# Substitutions in a minibinder against a Psychrobacter DUF306 protein

The target is a DUF306 domain-containing protein from Psychrobacter.

Target sequence: MKNMTKMMMAATLAVGTFAAGCQTIPNVTAPVTQPVTSDILQTYNWQLVDAKRTNGDKVSQLFFNPAKPLTLRFFKDNSSNRVSFINTCNNMGAEYSVVNGNVQIKNGISTLMACPEPQASFDTATLATVQGKYSLNKNANNTPVLTIKNDSQVAYFKAIAK

Starting binder sequence: GNSGFDILRLDLGGSSKKIYEAVMEANNKGFETYKKRLEEVFKEAELKDLIAIRRVLVVNPDMDKDILKLFDEFIEIKKAEQ

Here is the predicted structure of the unmutated complex.
Amino acid sequence: MKNMTKMMMAATLAVGTFAAGCQTIPNVTAPVTQPVTSDILQTYNWQLVDAKRTNGDKVSQLFFNPAKPLTLRFFKDNSSNRVSFINTCNNMGAEYSVVNGNVQIKNGISTLMACPEPQASFDTATLATVQGKYSLNKNANNTPVLTIKNDSQVAYFKAIAK
Amino acid sequence: GNSGFDILRLDLGGSSKKIYEAVMEANNKGFETYKKRLEEVFKEAELKDLIAIRRVLVVNPDMDKDILKLFDEFIEIKKAEQ
């Protein structure tokens, strides 16, 4: 009885105490949609991790150089909100605004350099990718993920430190 | 279409070439050493070219902020002359 009592107390401790302790761990099972703000966009750089066409095919032009993934940098320049498209061949970017959680990209700018393939296709695919509906979620590890979706494709960007 | 955004494409081989090349030299080799040469180029530049080039330069994360500030100074000077 005394040895069974010790085993019961250990089993009771494991069931009650460890189960309660596990309940203090944040739940990371599902993404949570967050409002898009200029502050959140500007807090991180946004590195492309996946891009898929509506038929499920990868937008392969965006992944020819894994060492230099497409990256978006949102920043303020004087009174203007701007976004730079990083690792493109031409210098490319735009102005942006956030109105009621909706991102609007406008006043795009690009240099007009003759870029060889595959860099020219990367630049073209970048311009197609950044036009769409911007939404912000957190993945299972509570890391911010920016999604840009349009009629042709969806792209996923992870937050990285500036 | 109305689903995309307008993109200004700057031909750096055209009227903007001298300005862009001088800027990139100053950025790569040192703003303080090349500041006076930049000022001479900016004095002769058209306002429209300064505005357009500045818009493309600002998206380059490696651009020297003092060069961007010099653009802003000359853009204001040129606006006042018009």

All the structures and changes in binding described here come from computation, not measurement.

1. We begin with D72→N, in helix 4 of the binder, where the aspartate hydrogen-bonds to the target's N78. The substitution is predicted to destabilize the complex, so the starting design remains the parent sequence. Asparagine finds no lasting partner. Since the two side chains are nearly the same size, the likely difference is that a charged carboxylate accepts this hydrogen bond better than a neutral amide.

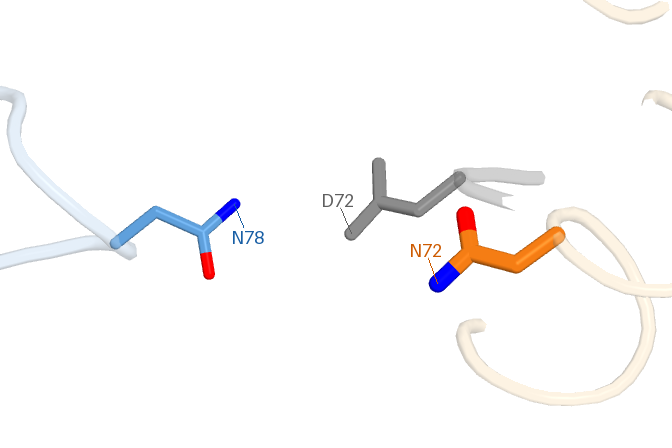
D72→N beside target N78, with the old side chain in gray, the new one in orange and the target in blue. Each close-up shows one of several predicted models, with close polar atoms joined by dashes; only those that persist from model to model count as bonds in the text.

2. Next is V58→I, in helix 3, where the valine rests against target F75, D77 and R82. This is predicted to be harmful, and we drop it. Isoleucine keeps only R82, and the nearby salt bridge from binder R54 to target D77 disappears. The site may have little room for even one more carbon.

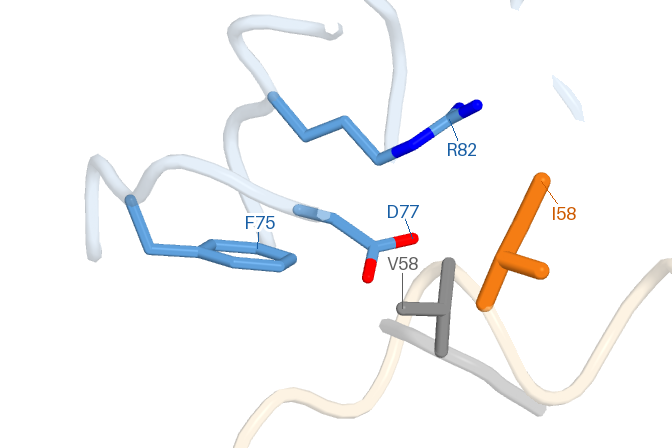
V58→I with target residues F75, D77 and R82.

3. R54→K replaces the helix 3 arginine that pairs with target D77 while lying near the like-charged R82. The complex is predicted to be destabilized, so arginine stays. Lysine keeps the charge but makes no stable contact, which suggests that the reach and hydrogen-bonding geometry of arginine matter here.

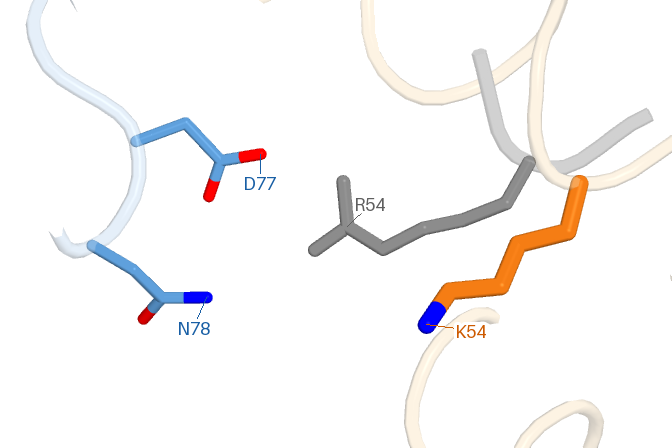
R54→K with target residues D77 and N78.

4. In the binder's strand, D6→E lengthens a residue whose backbone pairs with that of target G108. The substitution is predicted to be harmful and is set aside. The backbone bond survives, although elsewhere binder R54 loses its salt bridge. The local contacts do not explain this result.

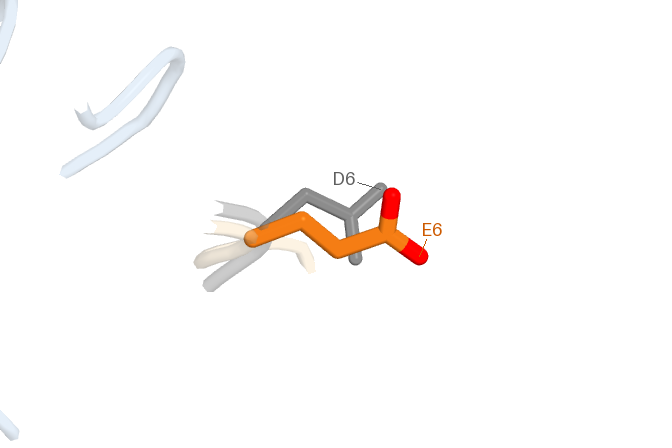
D6→E, with no target residue near enough to be drawn.

5. With D72→P we return to the aspartate that bonds to target N78. Proline is predicted to destabilize the complex, and the parent sequence stands. The hydrogen bond is gone, as is the salt bridge from binder R54. Proline has no polar side chain to offer, and it may also distort helix 4.

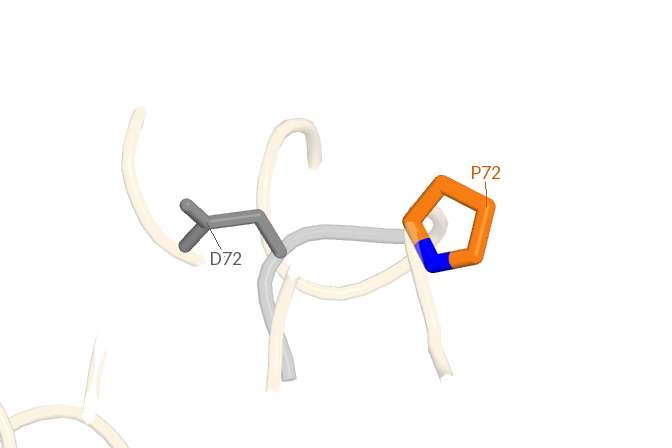
D72→P, with the old binder laid onto the new pose and no target residue close enough to draw.

6. This round combines S3→K/V58→F. The loop serine only grazes target Q131, while the valine sits against F75, D77 and R82. The pair is predicted to destabilize the complex greatly, and neither is kept. Lysine remains at the margin, and phenylalanine retains target D77 and R82 but loses F75. Excess bulk at position 58 would agree with round 2, though we cannot separate the two effects.

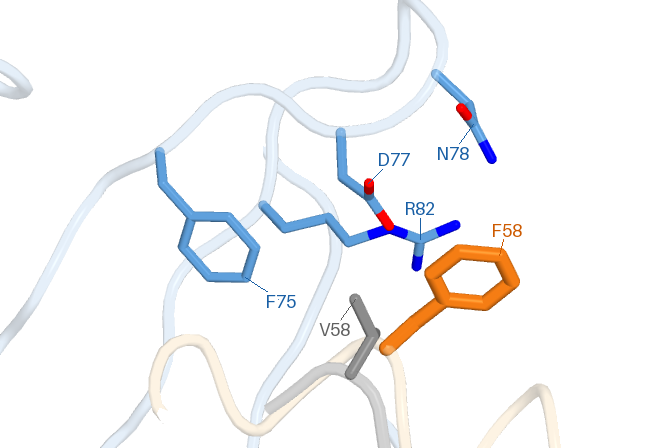
V58→F with target residues F75, D77, N78 and R82.

7. D11→W puts a large aromatic ring in a binder loop, where aspartate just brushes target L112. It is predicted to be harmful, so we keep aspartate. Tryptophan comes no closer to a real contact. The interface offers no clear explanation, though leaving a hydrophobic ring unburied could carry a cost.

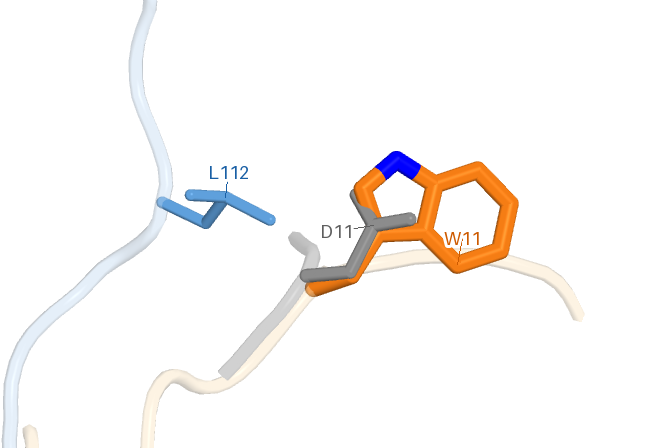
D11→W beside target residue L112.

8. Now comes L57→M, at a helix 3 position with no regular partner on the target. The substitution is predicted to stabilize the complex, and it enters the parent sequence. Methionine makes only glancing contact with target N91, hardly enough to explain the gain. Its flexible side chain might help the helix settle against the target.

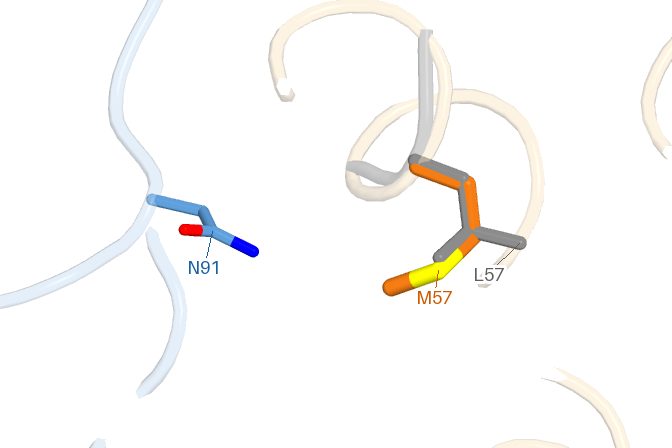
L57→M beside target residue N91.

9. L12→P/A52→K changes a loop leucine that lies against target T111 and a helix 3 alanine with no persistent contact. Together they are predicted to be helpful, and both are carried forward. Proline gives up the leucine's contact, while lysine leans on target I109, presumably through its hydrocarbon stem. The binder also shifts: its F5 leaves target I105, K106 and Q131 and gains I109, its D6 gains a backbone bond to target S110, and its I7 meets target L112. This new seating may be the benefit, but neither substitution can be credited alone.

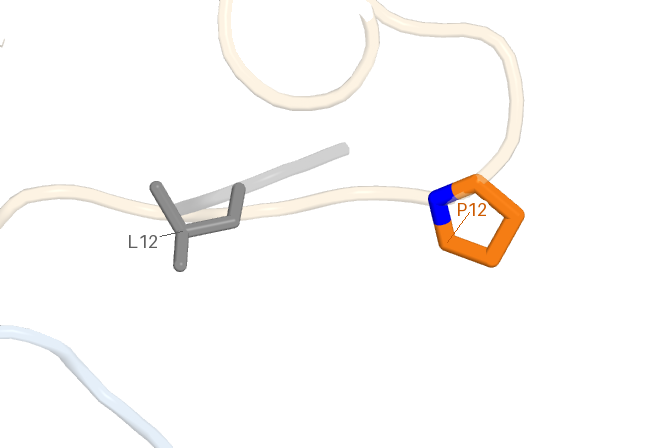
L12→P, with the old binder laid onto the new pose and no target residue close enough to draw.

10. R55→K/V59→Y alters two helix 3 residues. The arginine hydrogen-bonds to the target backbone at N107 and G108 and touches I109. The valine contacts target S84, M92 and G93, with a backbone bond to S84. The combination is predicted to destabilize the complex and is dropped. Tyrosine reaches target R82, G93, A94 and I109 and bonds to the N107 backbone, but lysine keeps only I109. The binder moves, and its R54 salt bridge breaks. Losing the arginine's hydrogen bonds is a plausible cost, although this round alone cannot assign it.

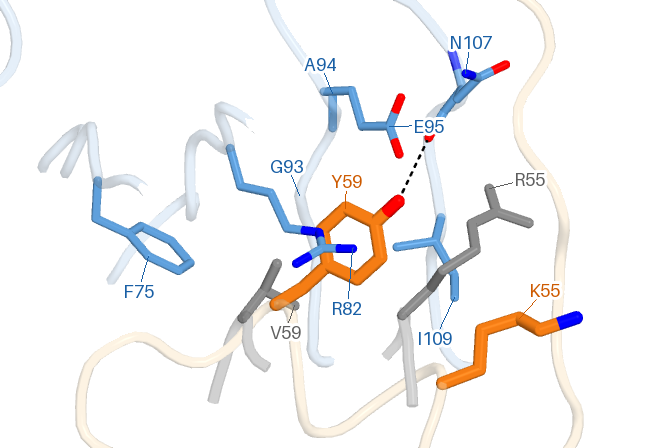
R55→K/V59→Y with target residues F75, R82, G93, A94, E95, N107 and I109.

11. In R54→Q/N60→H, the arginine is the salt-bridge partner of target D77, and the loop asparagine lightly touches target N91. The pair is predicted to be very harmful, leaving the parent sequence unchanged. Histidine settles against N91, but glutamine holds nothing, and the binder shifts so that its F5 loses target F85, I109 and L127. The missing salt bridge probably contributes, as in round 3, though histidine may share the responsibility.

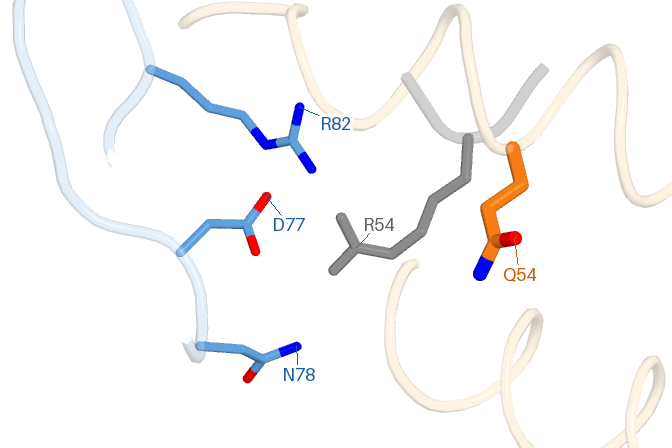
R54→Q with target residues D77, N78 and R82.

12. V58→L brings another side chain to the patch formed by target F75, D77 and R82. Leucine is predicted to destabilize the complex, so valine stays. Like isoleucine, it touches only R82, and the binder changes position. Every larger residue tried here loses F75, which points to a site sized for valine.

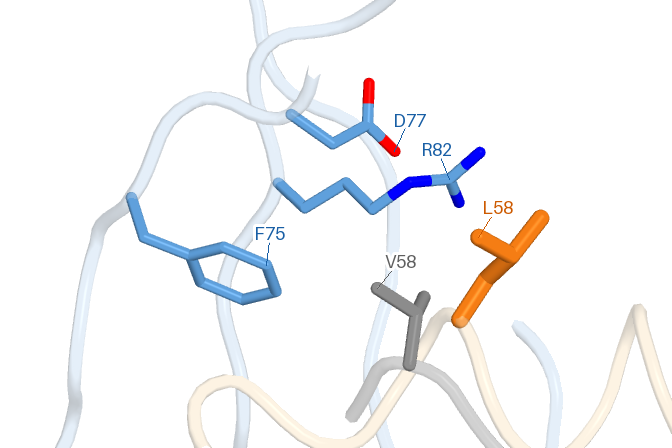
V58→L with target residues F75, D77 and R82.

13. R55→F replaces the arginine that lies along target I109 and bonds to the backbone of N107 and G108. This substitution is predicted to be harmful and is discarded. Phenylalanine preserves the I109 contact but cannot make the hydrogen bonds, and as the binder shifts, its D6 loses the backbone bond to target S110. Hydrophobic contact alone seems insufficient at this position.

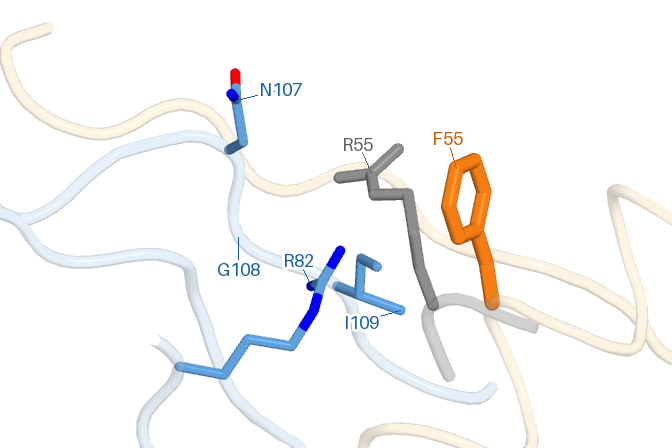
R55→F with target residues R82, N107, G108 and I109.

14. Here V59→Y is made alone, replacing the valine that contacts target S84, M92 and G93. It is predicted to stabilize the complex and joins the parent sequence. Tyrosine retains those contacts and the backbone bond to S84, extends to target F75, R82, V83, A94 and I109, and hydrogen-bonds to R82 and the A94 backbone. A ring with a polar tip appears to fill space that valine leaves open. Round 10 differs from this design only by R55→K, so we can now trace that loss to the lysine, at least alongside tyrosine.

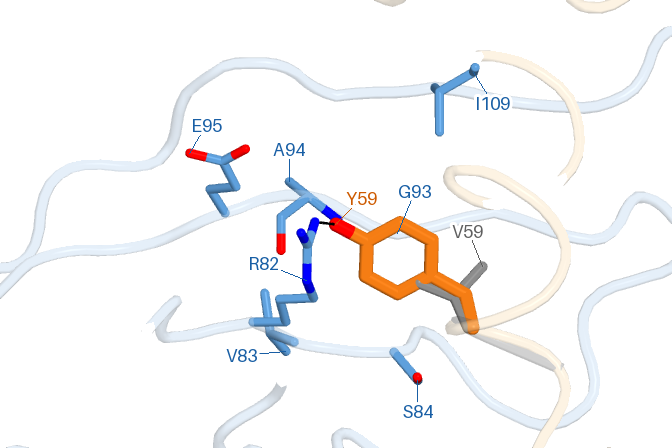
V59→Y with target residues R82, V83, S84, G93, A94, E95 and I109.

15. I51→E/N60→D introduces two acidic residues. The helix 3 isoleucine has no sustained target contact, and the loop asparagine skims target N91. The pair is predicted to be harmless but brings no clear gain, so it is not adopted. Glutamate finds no partner, while aspartate bonds to N91 through its backbone. Neither new charge seems to be put to use.

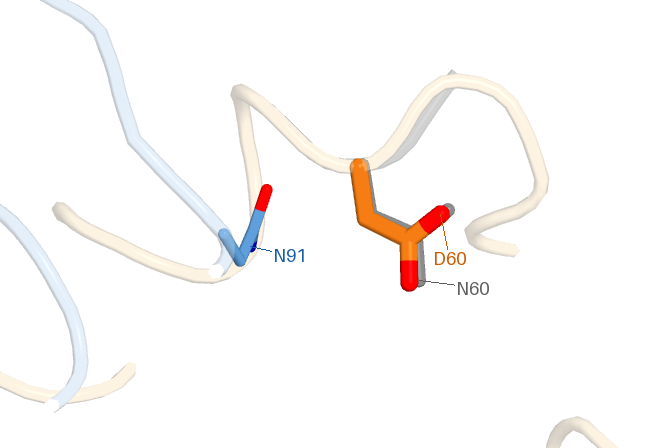
N60→D, from I51→E/N60→D, beside target residue N91.

16. N60→D by itself changes the same asparagine at the edge of target N91. It is predicted to leave the stability of the complex about the same, and the parent sequence is retained. The backbone bond to N91 appears again, so an added hydrogen bond need not bring a benefit. Comparison with round 15 suggests that I51→E also has little effect.

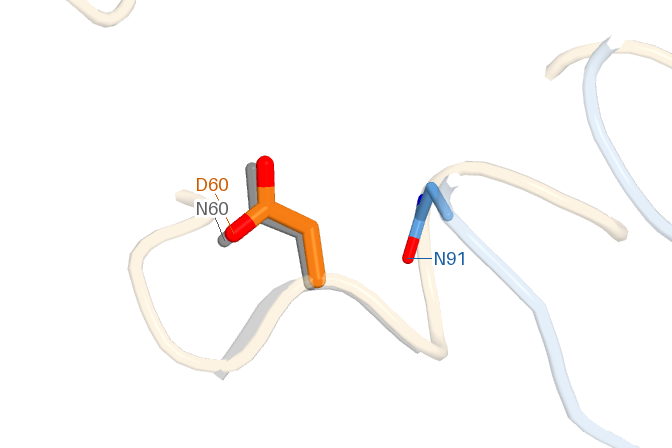
N60→D alone, beside target residue N91.

17. Y20→Q takes us to helix 1, where the tyrosine makes faint contact with target T111. The substitution is predicted to destabilize the complex, and tyrosine stays. Glutamine has no consistent partner, and the binder shifts, with its F5 losing target I109 and L127 and its D6 losing I109. So faint an original contact explains little, but the ring may support the binder's fold or orientation.

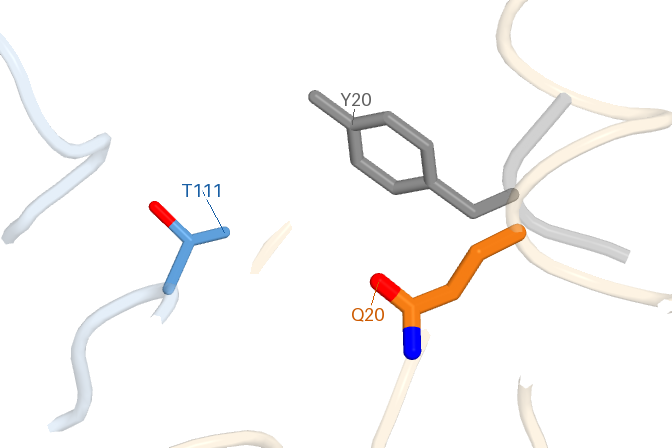
Y20→Q beside target residue T111.

The best design overall is the one from round 14, carrying L12→P/A52→K/L57→M/V59→Y. Its complex is predicted to be far more stable than that of the starting design, and its interface is modelled with confidence.

Final binder sequence: GNSGFDILRLDPGGSSKKIYEAVMEANNKGFETYKKRLEEVFKEAELKDLIKIRRVMVYNPDMDKDILKLFDEFIEIKKAEQ

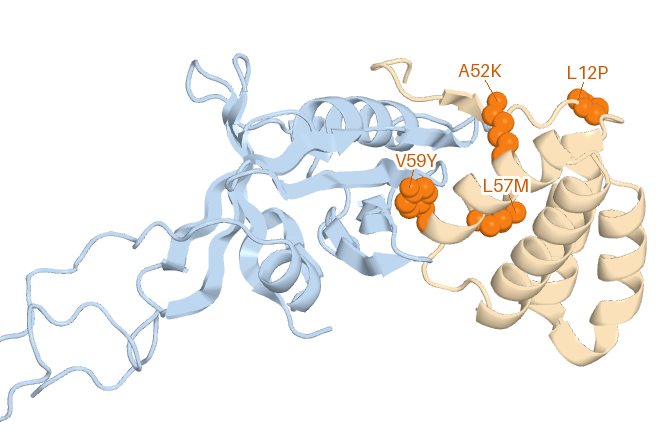
The final complex, with the target in pale blue, the binder in pale orange and the side chains that differ from the start as orange spheres.

So what does this target want from a binder? The predictions favor a short strand paired with the target backbone at G108 and S110, through binder D6 and L8, together with a closely fitted helix 3. Beside the strand, the aromatic F5 lies against target F85, A94, I109 and L127, though it is never itself varied.

On helix 3, they favor arginine at 54 for the salt bridge to target D77, arginine at 55 for the target backbone at N107 and G108, a compact valine at 58, and tyrosine at 59 for broad packing with hydrogen bonds. In helix 4, aspartate at 72 suits target N78. Methionine at 57 and the pairing of proline at 12 with lysine at 52 are also favored, for less certain reasons.

The predictions argue against enlarging binder position 58, replacing either arginine even with lysine, or removing the carboxylate at 72. Positions 51 and 60 tolerate acidic residues without gain. Sparse side-chain contact does not make a position free to change, however, since D6→E, D11→W and Y20→Q are all predicted to be harmful.